# Fitting an antibody to the charged helices of an ANR regulator

The helical site on this ANR family transcriptional regulator is mostly polar, with acidic and basic side chains and only a few hydrophobic ones. Water solvates such a surface well, so an antibody that covers it has to make up for the water it displaces.

Target sequence: MSFKYRDSPLYFRAAREAAHIEREGDYLRASKIWNKAARHSRNTQNIEWAENRSDFCLKQLERDKNNENTRRRDRKASRQ

Starting antibody Fv: VH: QITLKESGPTLVKPTQTLTLTCTVSGFSLTDYSVHWIRQPPGKALEWLGVIRIAGITRYNAAFMSRLTITKDNSKNQVVLTMNNMDPVDTATYYCARTQAGKLYFDYWGQGTLVTVSS VL: DIQMTQSPSSLSASVGDRVTITCKASQDIDNALAWYQQKPGKAPKLLIYYASNRATGVPDRFSGSGYGTDFTFTISSLQPEDIATYFCQQKYIRPYTFGQGTKLEIK

The predicted pose of the binder on its target:
């Protein structure tokens, strides 16, 4: 039987908050809250899920930083 | 009794591949993640990577291109493979465990010194 | 990457002294901070997890505190067997990182 739906109330609160912040695009904060959710979890599958969402958020943050650096270089080059 | 023990060669030549085995006892690799951490002589500990309970691996970006961690749950073994060794990779290599979701290493192996020299 | 900075690098104290070691994280790590004791030639041993919780079997003289970026480790009454290097470690965000260590000697 999967225990995916059985976990501490603190896990579910943190996971809902992390998901909300992730949808807003605040990936650094979402990553931290996903890690908080993993710390509160007593369910191995939910721990793996939360850790994977945290990894996803960090990847999205890196992508966003790379895109901003490209725009900055393009603006600088166009001024020359 | 919870134990982790690193085994493998203690001397490796530059460019060679290092393979270390962490053999665990007293717990299941389906319940605990295993990390590899090294300590160069006189320097701080460096985290290398982890294999999680479901087999997902994550690596320190500084070593990612050279590093592979695998495991065999039934043999109680976690294997570190590190390619293209260099003298700067001389260090004591440790395996350590973390219970899934926990933020600390509660048991460590005794470590094995690996010297990389001609 | 989160840098962990320990102070002092080494210290020398007498049996019975109160010893304090600090660890500063370069960014907020909540309470994801552990303290380890490492004696020469031995594996590191967990003393404190989540900044303030003593691991099983760790004597009451060892304690920790802190949250966010500033953390403190205290030995309330130093014993001869406490000669070791002590280091902090964060496991908040990868790569997980360690303080450089504090070598504790007894006068």
């Amino acid at each position: 039987m999967s225990f995916k739906y059985r976990d501490s109330p603190l896990y579910f609160r943190a996971a809902r908050e992390a998901a909300h912040i992730e949808r807003e695009g605040d990936y650094l904060r979402a990553s931290k809250i996903w890690n908080k959710a993993a710390r509160h979890s007593r369910n191995t599958q939910n721990i793996e899920w939360a850790e994977n969402r945290s990894d996803f958020c960090l990847k999205q943050l890196e992508r966003d930083k790379n895109n901003e650096n490209t725009r900055r270089r393009d603006r600088k080059a166009s001024r020359q | 009794q919870i134990t982790l023990k690193e085994s493998g060669p203690t001397l490796v030549k530059p460019t060679q591949t290092l393979t270390l085995t962490c053999t665990v006892s007293g717990f299941s690799l389906t319940d605990y993640s295993v990390h590899w951490i090294r300590q160069p002589p006189g320097k701080a500990l460096e985290w290398l990577g982890v294999i999680r309970i479901a087999g997902i691996t994550r690596y320190n970006a500084a070593f990612m291109s050279r590093l592979t961690i695998t495991k065999d749950n039934s043999k109680n073994q976690v294997v570190l493979t590190m390619n293209n060794m260099d003298p700067v990779d001389t260090a004591t290599y440790y395996c350590a465990r973390t219970q899934a979701g926990k933020l600390y290493f509660d048991y460590w192996g005794q470590g094995t010194l690996v010297t990389v020299s001609s | 990457d989160i840098q962990m900075t320990q102070s002092p690098s080494s210290l020398s104290a007498s049996v019975g002294d109160r010893v304090t070691i600090t660890c500063k994280a370069s960014q907020d790590i909540d309470n994801a901070l552990a303290w380890y004791q490492q004696k020469p030639g031995k594996a590191p041993k967990l003393l404190i997890y989540y900044a303030s919780n003593r691991a099983t079997g760790v004597p009451d003289r060892f304690s920790g505190s802190g949250y966010g970026t500033d953390f403190t480790f205290t030995i309330s009454s130093l014993q001869p067997e406490d000669i070791a290097t002590y280091f902090c470690q964060q496991k908040y965000i990868r790569p997980y990182t360690f303080g450089q260590g504090t070598k504790l000697e007894i006068k």

Antibody residues carry the prefix H: (heavy chain) or L: (light chain), and numbered residues without a prefix belong to the target. Numbering is sequential along each chain. Each variant makes one replacement in the template, the best design so far, and is compared with it. All structures and binding effects here are computed, not measured, and may be mistaken.

## 1. What does H:R52N do in CDR-H2?

Result: Predicted binding is weaker. In the template, H:Arg52 lies against Glu51 and forms salt bridges with Glu51 and Asp55. Asparagine is shorter and neutral, so it probably cannot maintain them, though the model gives no reliable structure for this variant.

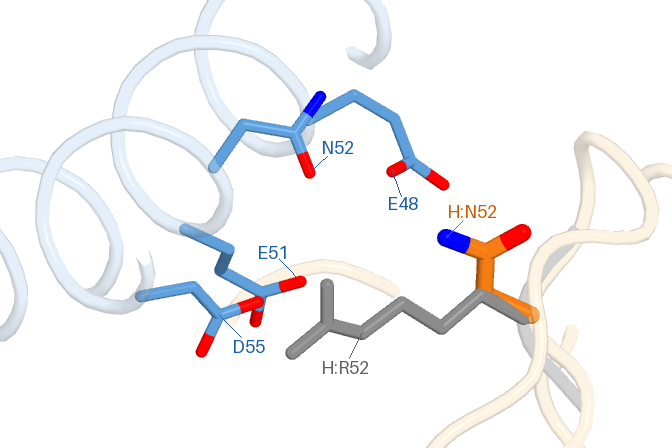
H:R52N overlaid on the template's pose, with the old side chain in gray, the new one in orange, and target residues Glu48, Glu51, Asn52 and Asp55 in blue. Each close-up shows one of several predicted models, with close polar atoms joined by dashes; the text follows the consensus of the predictions, so the two can differ.

## 2. How does H:L103W affect CDR-H3?

Result: The modelled interaction gets weaker. H:Leu103 rests against Arg39, whose side chain offers a hydrocarbon stretch as well as a charge. The tryptophan's placement is uncertain, but its double ring may be too bulky for that spot.

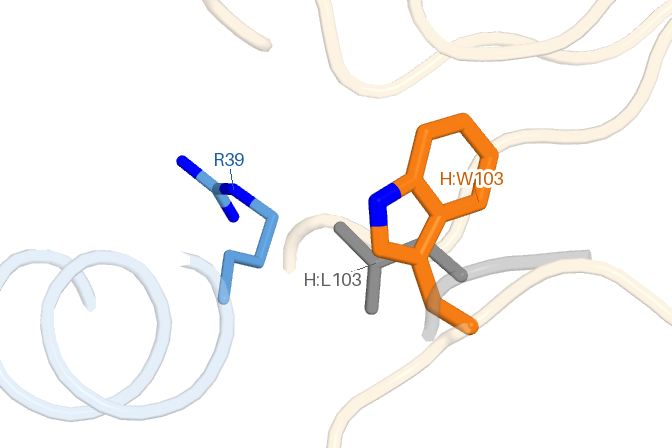
H:L103W beside the target's Arg39.

## 3. What happens with H:R52L?

Result: Predicted affinity is lower. Leucine could in principle mimic the nonpolar stem of arginine against Glu51, but it has no charge to offer Glu51 or Asp55. With no dependable pose, the missing salt bridges remain an inferred cause.

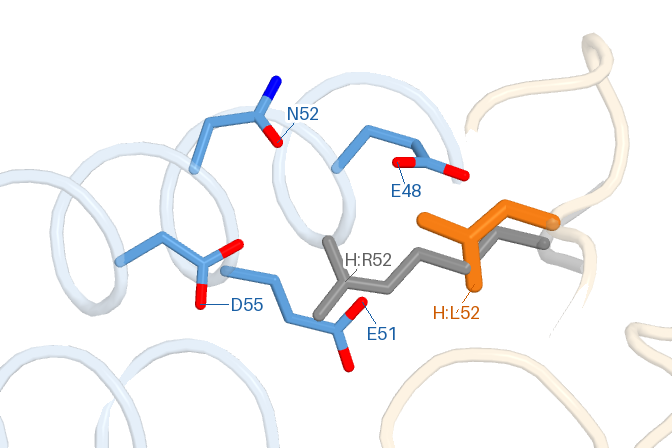
H:R52L laid onto the template's pose near Glu48, Glu51, Asn52 and Asp55.

## 4. What does a hydroxyl do in CDR-H3, with H:A100S?

Result: The predicted effect is negative. The methyl group of H:Ala100 meets hydrophobic Ile47. The variant's geometry is unresolved, but serine may bury a polar group there without a hydrogen-bond partner.

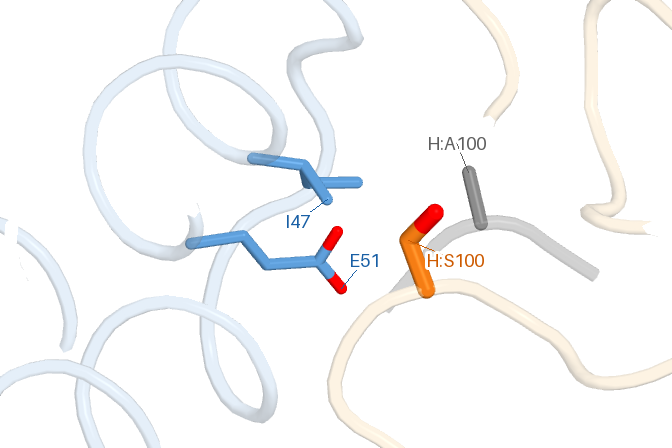
H:A100S with the target's Ile47 and Glu51.

## 5. How does histidine compare, in H:R52H?

Result: This variant is less likely to bind, by the model, which cannot place it with confidence. Histidine is shorter than arginine and mostly uncharged at neutral pH, so it is probably a poor partner for Glu51 and Asp55.

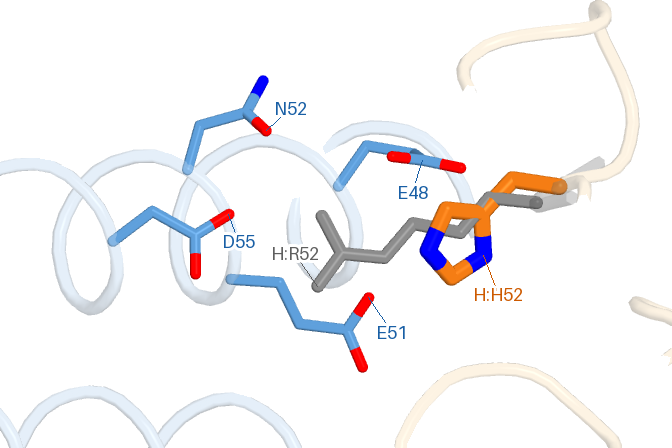
H:R52H superimposed on the template's pose, with Glu48, Glu51, Asn52 and Asp55.

## 6. What does L:R94H do in CDR-L3?

Result: Predicted binding weakens. L:Arg94 forms a salt bridge with Asp55, as do H:Arg52 and H:Arg58. No trustworthy structure emerges for the histidine variant, but losing positive charge beside this acid is a plausible cost.

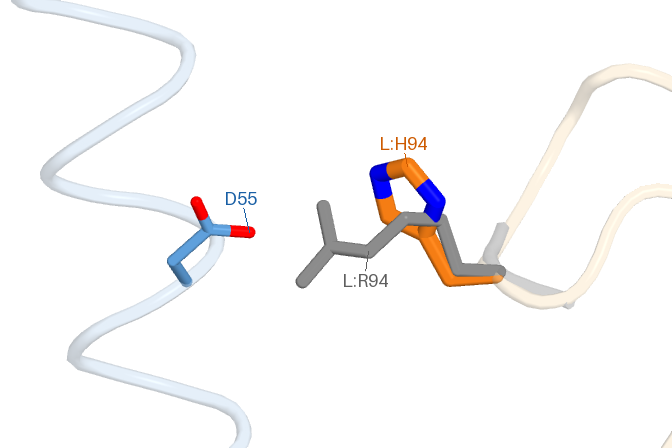
L:R94H overlaid on the template's pose beside Asp55.

## 7. What follows from a larger side chain, H:A100I?

Result: The modelled interaction is weaker. Isoleucine matches the hydrophobic character of Ile47, alanine's partner, but needs much more room. Although its position is uncertain, this outcome and the serine one suggest a preference for something both small and nonpolar.

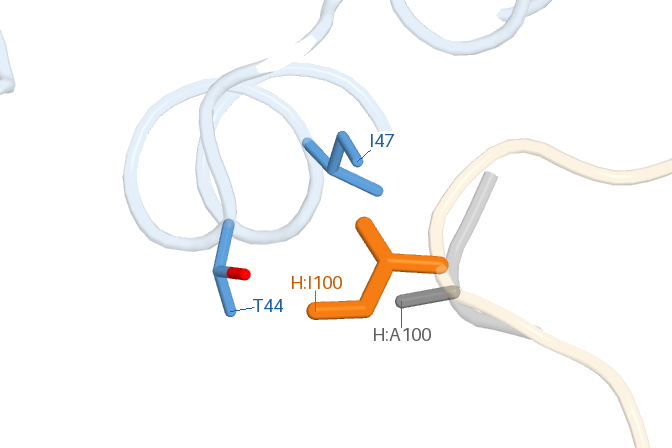
H:A100I laid onto the template's pose near Thr44 and Ile47.

## 8. How does an acid fare in CDR-L3, with L:Y92E?

Result: Predicted affinity is higher, and the variant becomes the template. Like the tyrosine before it, L:Glu92 sits against Lys32 and hydrogen-bonds through its backbone to Asn35. The new contacts are elsewhere: H:Lys102 makes a hydrogen bond to the backbone of Arg39, and L:Asp28 gains a backbone hydrogen bond to Lys32.

A negative charge plausibly suits this basic part of the target, although the model shows no salt bridge from the glutamate. The loops may also settle differently without the tyrosine ring.

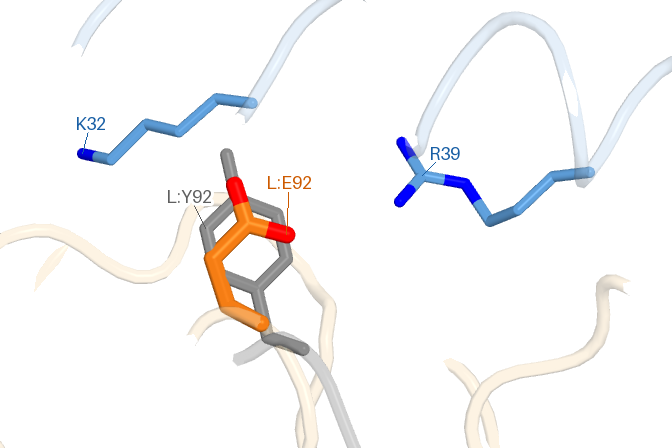
L:Y92E with the target's Lys32 and Arg39.

## 9. What does a ring do in CDR-H2, with H:A54F?

Result: The modelled interaction gets stronger, so this replacement joins L:Y92E in the template. Alanine touches only Glu48, whereas H:Phe54 spreads across Thr44, Gln45 and Glu48. Nearby, H:Arg52 gains a hydrogen bond to the target's Asn52.

Even polar side chains contain carbon atoms that a flat ring can lie on. Covering more of that surface probably contributes to the gain.

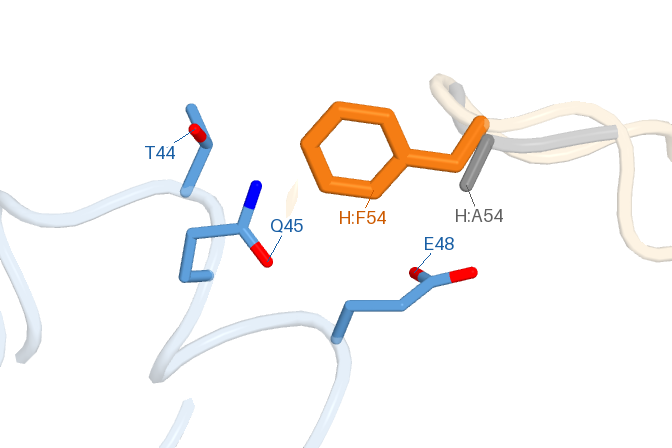
H:A54F beside Thr44, Gln45 and Glu48.

## 10. How does a branched side chain compare, in H:F54I?

Result: Predicted binding is much weaker, and the model settles on no clear arrangement. Isoleucine is hydrophobic too, but it may lack the reach and flat face with which phenylalanine spans Thr44, Gln45 and Glu48.

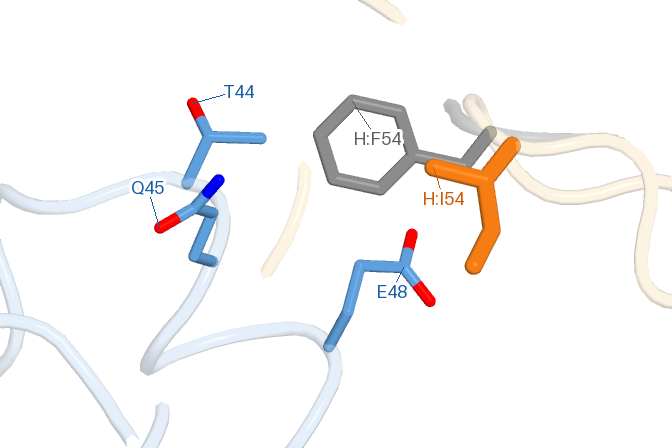
H:F54I with the target's Thr44, Gln45 and Glu48.

## 11. What is the effect of H:R52S?

Result: The predicted effect is strongly negative. In the current template, H:Arg52 forms salt bridges with Glu48, Glu51 and Asp55, leans on Glu51 and hydrogen-bonds to Asn52. Serine's contacts cannot be assigned reliably, but such a small, neutral residue is unlikely to sustain that network.

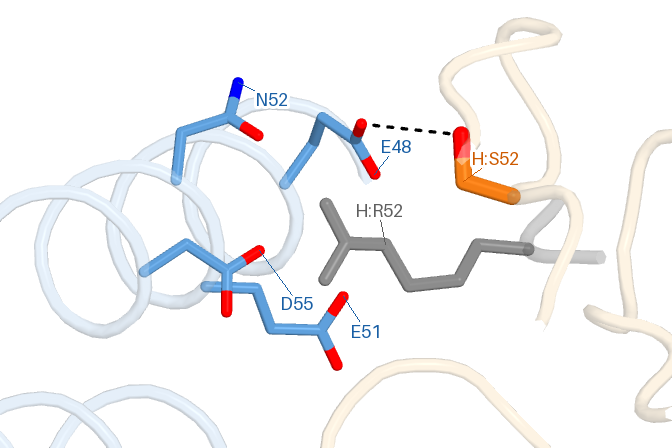
H:R52S near Glu48, Glu51, Asn52 and Asp55.

## 12. What does L:I29W do in CDR-L1?

Result: Predicted affinity is about the same, and the template keeps its isoleucine. L:Ile29 only grazes Lys32, while tryptophan makes fuller contact with it. However, H:Leu103 loses its contact with Arg39, so the gain and the loss may cancel.

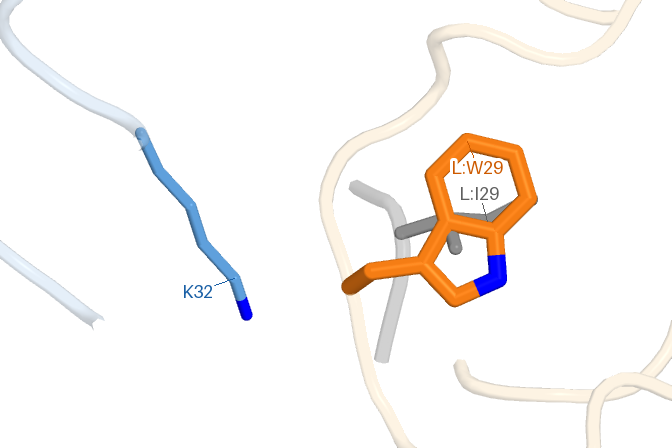
L:I29W beside the target's Lys32.

## 13. How does an amide fare in CDR-H2, with H:I53Q?

Result: The variant is far less likely to bind, by the model. H:Ile53 nestles against Thr44, and glutamine trades that contact for a hydrogen bond to Glu48. In the other chain, L:Ile93 loses touch with Leu58. A hydrogen bond that competes with water apparently does not repay the lost packing.

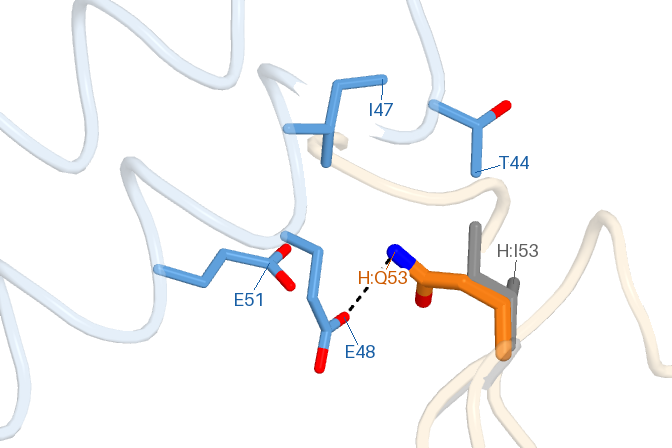
H:I53Q with Thr44, Ile47, Glu48 and Glu51.

## 14. What happens with H:R52Q?

Result: The modelled interaction gets much weaker. Glutamine retains some of arginine's length and can donate hydrogen bonds, but cannot form salt bridges with Glu48, Glu51 or Asp55. The pose is uncertain, yet the outcome suggests that polarity alone is insufficient.

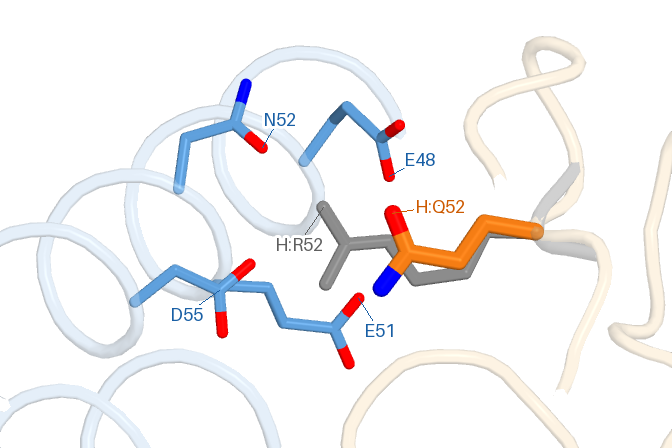
H:R52Q superimposed on the template's pose near Glu48, Glu51, Asn52 and Asp55.

## 15. How does a methyl group compare, in H:R52A?

Result: Predicted affinity is far lower, with no well-defined complex. Alanine removes nearly all of the side chain that engages the target's acids. Every replacement tried here gives up both reach and a dependable positive charge, so either or both could matter.

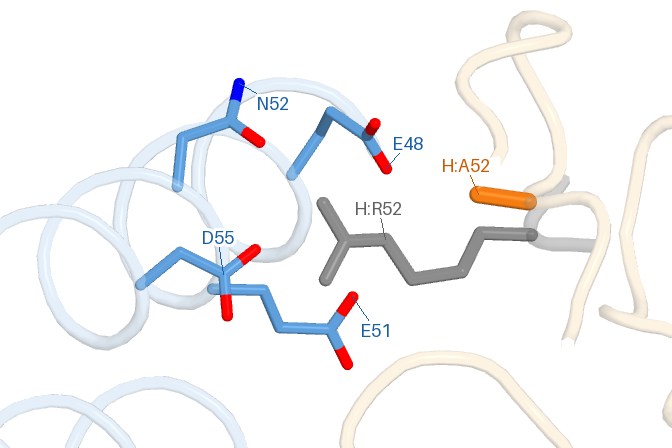
H:R52A with the target's Glu48, Glu51, Asn52 and Asp55.

## 16. What does L:R94K do in CDR-L3?

Result: The predicted effect is positive, and lysine is carried into the template. Both arginine and lysine form a salt bridge with Asp55, so the contacts do not explain the difference. Taken with the histidine variant, this suggests that charge matters here, and lysine's smaller tip may fit more easily among the arginines around Asp55.

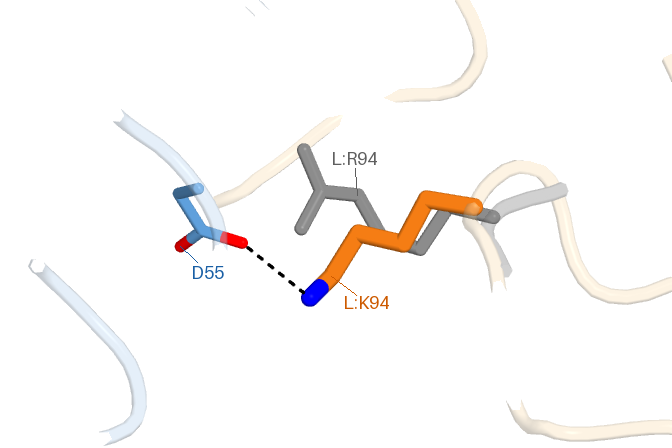
L:R94K beside the target's Asp55.

## 17. What follows from adding a side chain in CDR-H3, with H:G101V?

Result: Predicted binding is far weaker. H:Gly101 hydrogen-bonds to Glu51 through its backbone. Glycine permits close approaches and backbone angles that branched valine does not, so crowding or a distorted loop is plausible, though the variant's structure is too uncertain to tell.

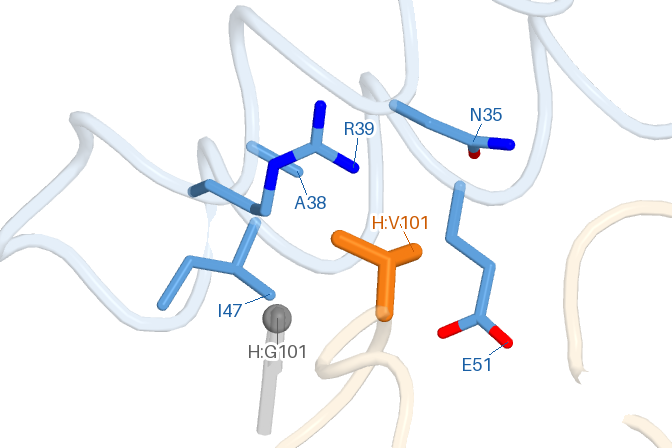
H:G101V with Asn35, Ala38, Arg39, Ile47 and Glu51.

## 18. How does H:R58Q affect CDR-H2?

Result: Predicted affinity is lower. H:Arg58 lies against Asp55, forms a salt bridge with it and hydrogen-bonds to Asn52. Glutamine offers just a hydrogen bond to Asp55, and H:Arg52 no longer packs against Glu51. Replacing a charged contact with a neutral one probably accounts for part of the loss.

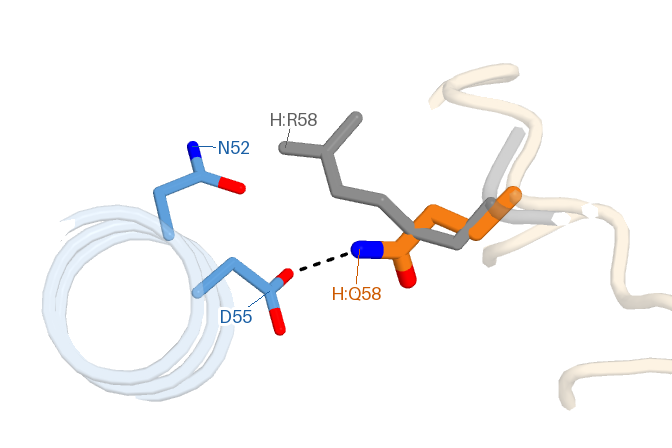
H:R58Q beside Asn52 and Asp55.

## What this target wants from a binder

The best design of the series carries H:A54F + L:Y92E + L:R94K. Its predicted binding is much stronger than that of the starting antibody, and the model has moderate confidence in its interface.

Final design: VH: QITLKESGPTLVKPTQTLTLTCTVSGFSLTDYSVHWIRQPPGKALEWLGVIRIFGITRYNAAFMSRLTITKDNSKNQVVLTMNNMDPVDTATYYCARTQAGKLYFDYWGQGTLVTVSS VL: DIQMTQSPSSLSASVGDRVTITCKASQDIDNALAWYQQKPGKAPKLLIYYASNRATGVPDRFSGSGYGTDFTFTISSLQPEDIATYFCQQKEIKPYTFGQGTKLEIK

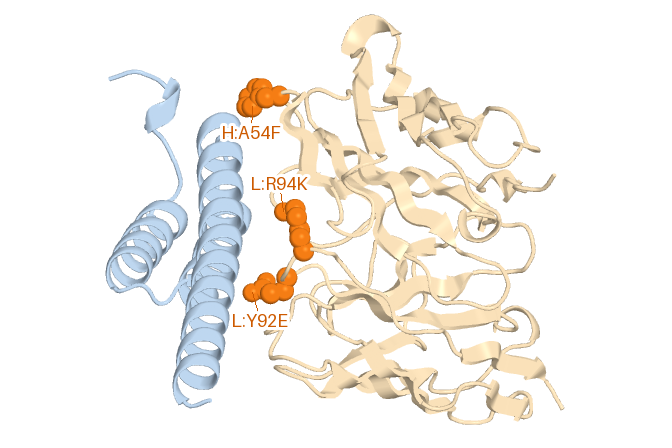
The whole final complex, with the target in pale blue, the antibody in pale orange and the side chains that differ from the start as orange spheres.

The predictions favor positive charge facing the target's acidic patch. H:Arg52 engages Glu48, Glu51 and Asp55 and outranks every alternative tried, while H:Arg58 and L:Lys94 converge on Asp55. Near basic Lys32, they prefer acidic L:Glu92 to tyrosine.

Around these charges, the predictions favor closely fitted nonpolar groups: the aromatic H:Phe54 over Thr44, Gln45 and Glu48, H:Ile53 against Thr44, small H:Ala100 against Ile47, and H:Leu103 along Arg39. H:Gly101 lets the backbone meet Glu51. L:Tyr50 on Arg39 and L:Ile93 on Leu58 also line the interface, though no variant tests them.

By the model, the things to avoid are neutral residues in place of the salt-bridging ones, polar replacements for H:Ile53 or H:Ala100, isoleucine in place of the H:Phe54 ring, and added bulk at H:Ala100, H:Gly101 or H:Leu103.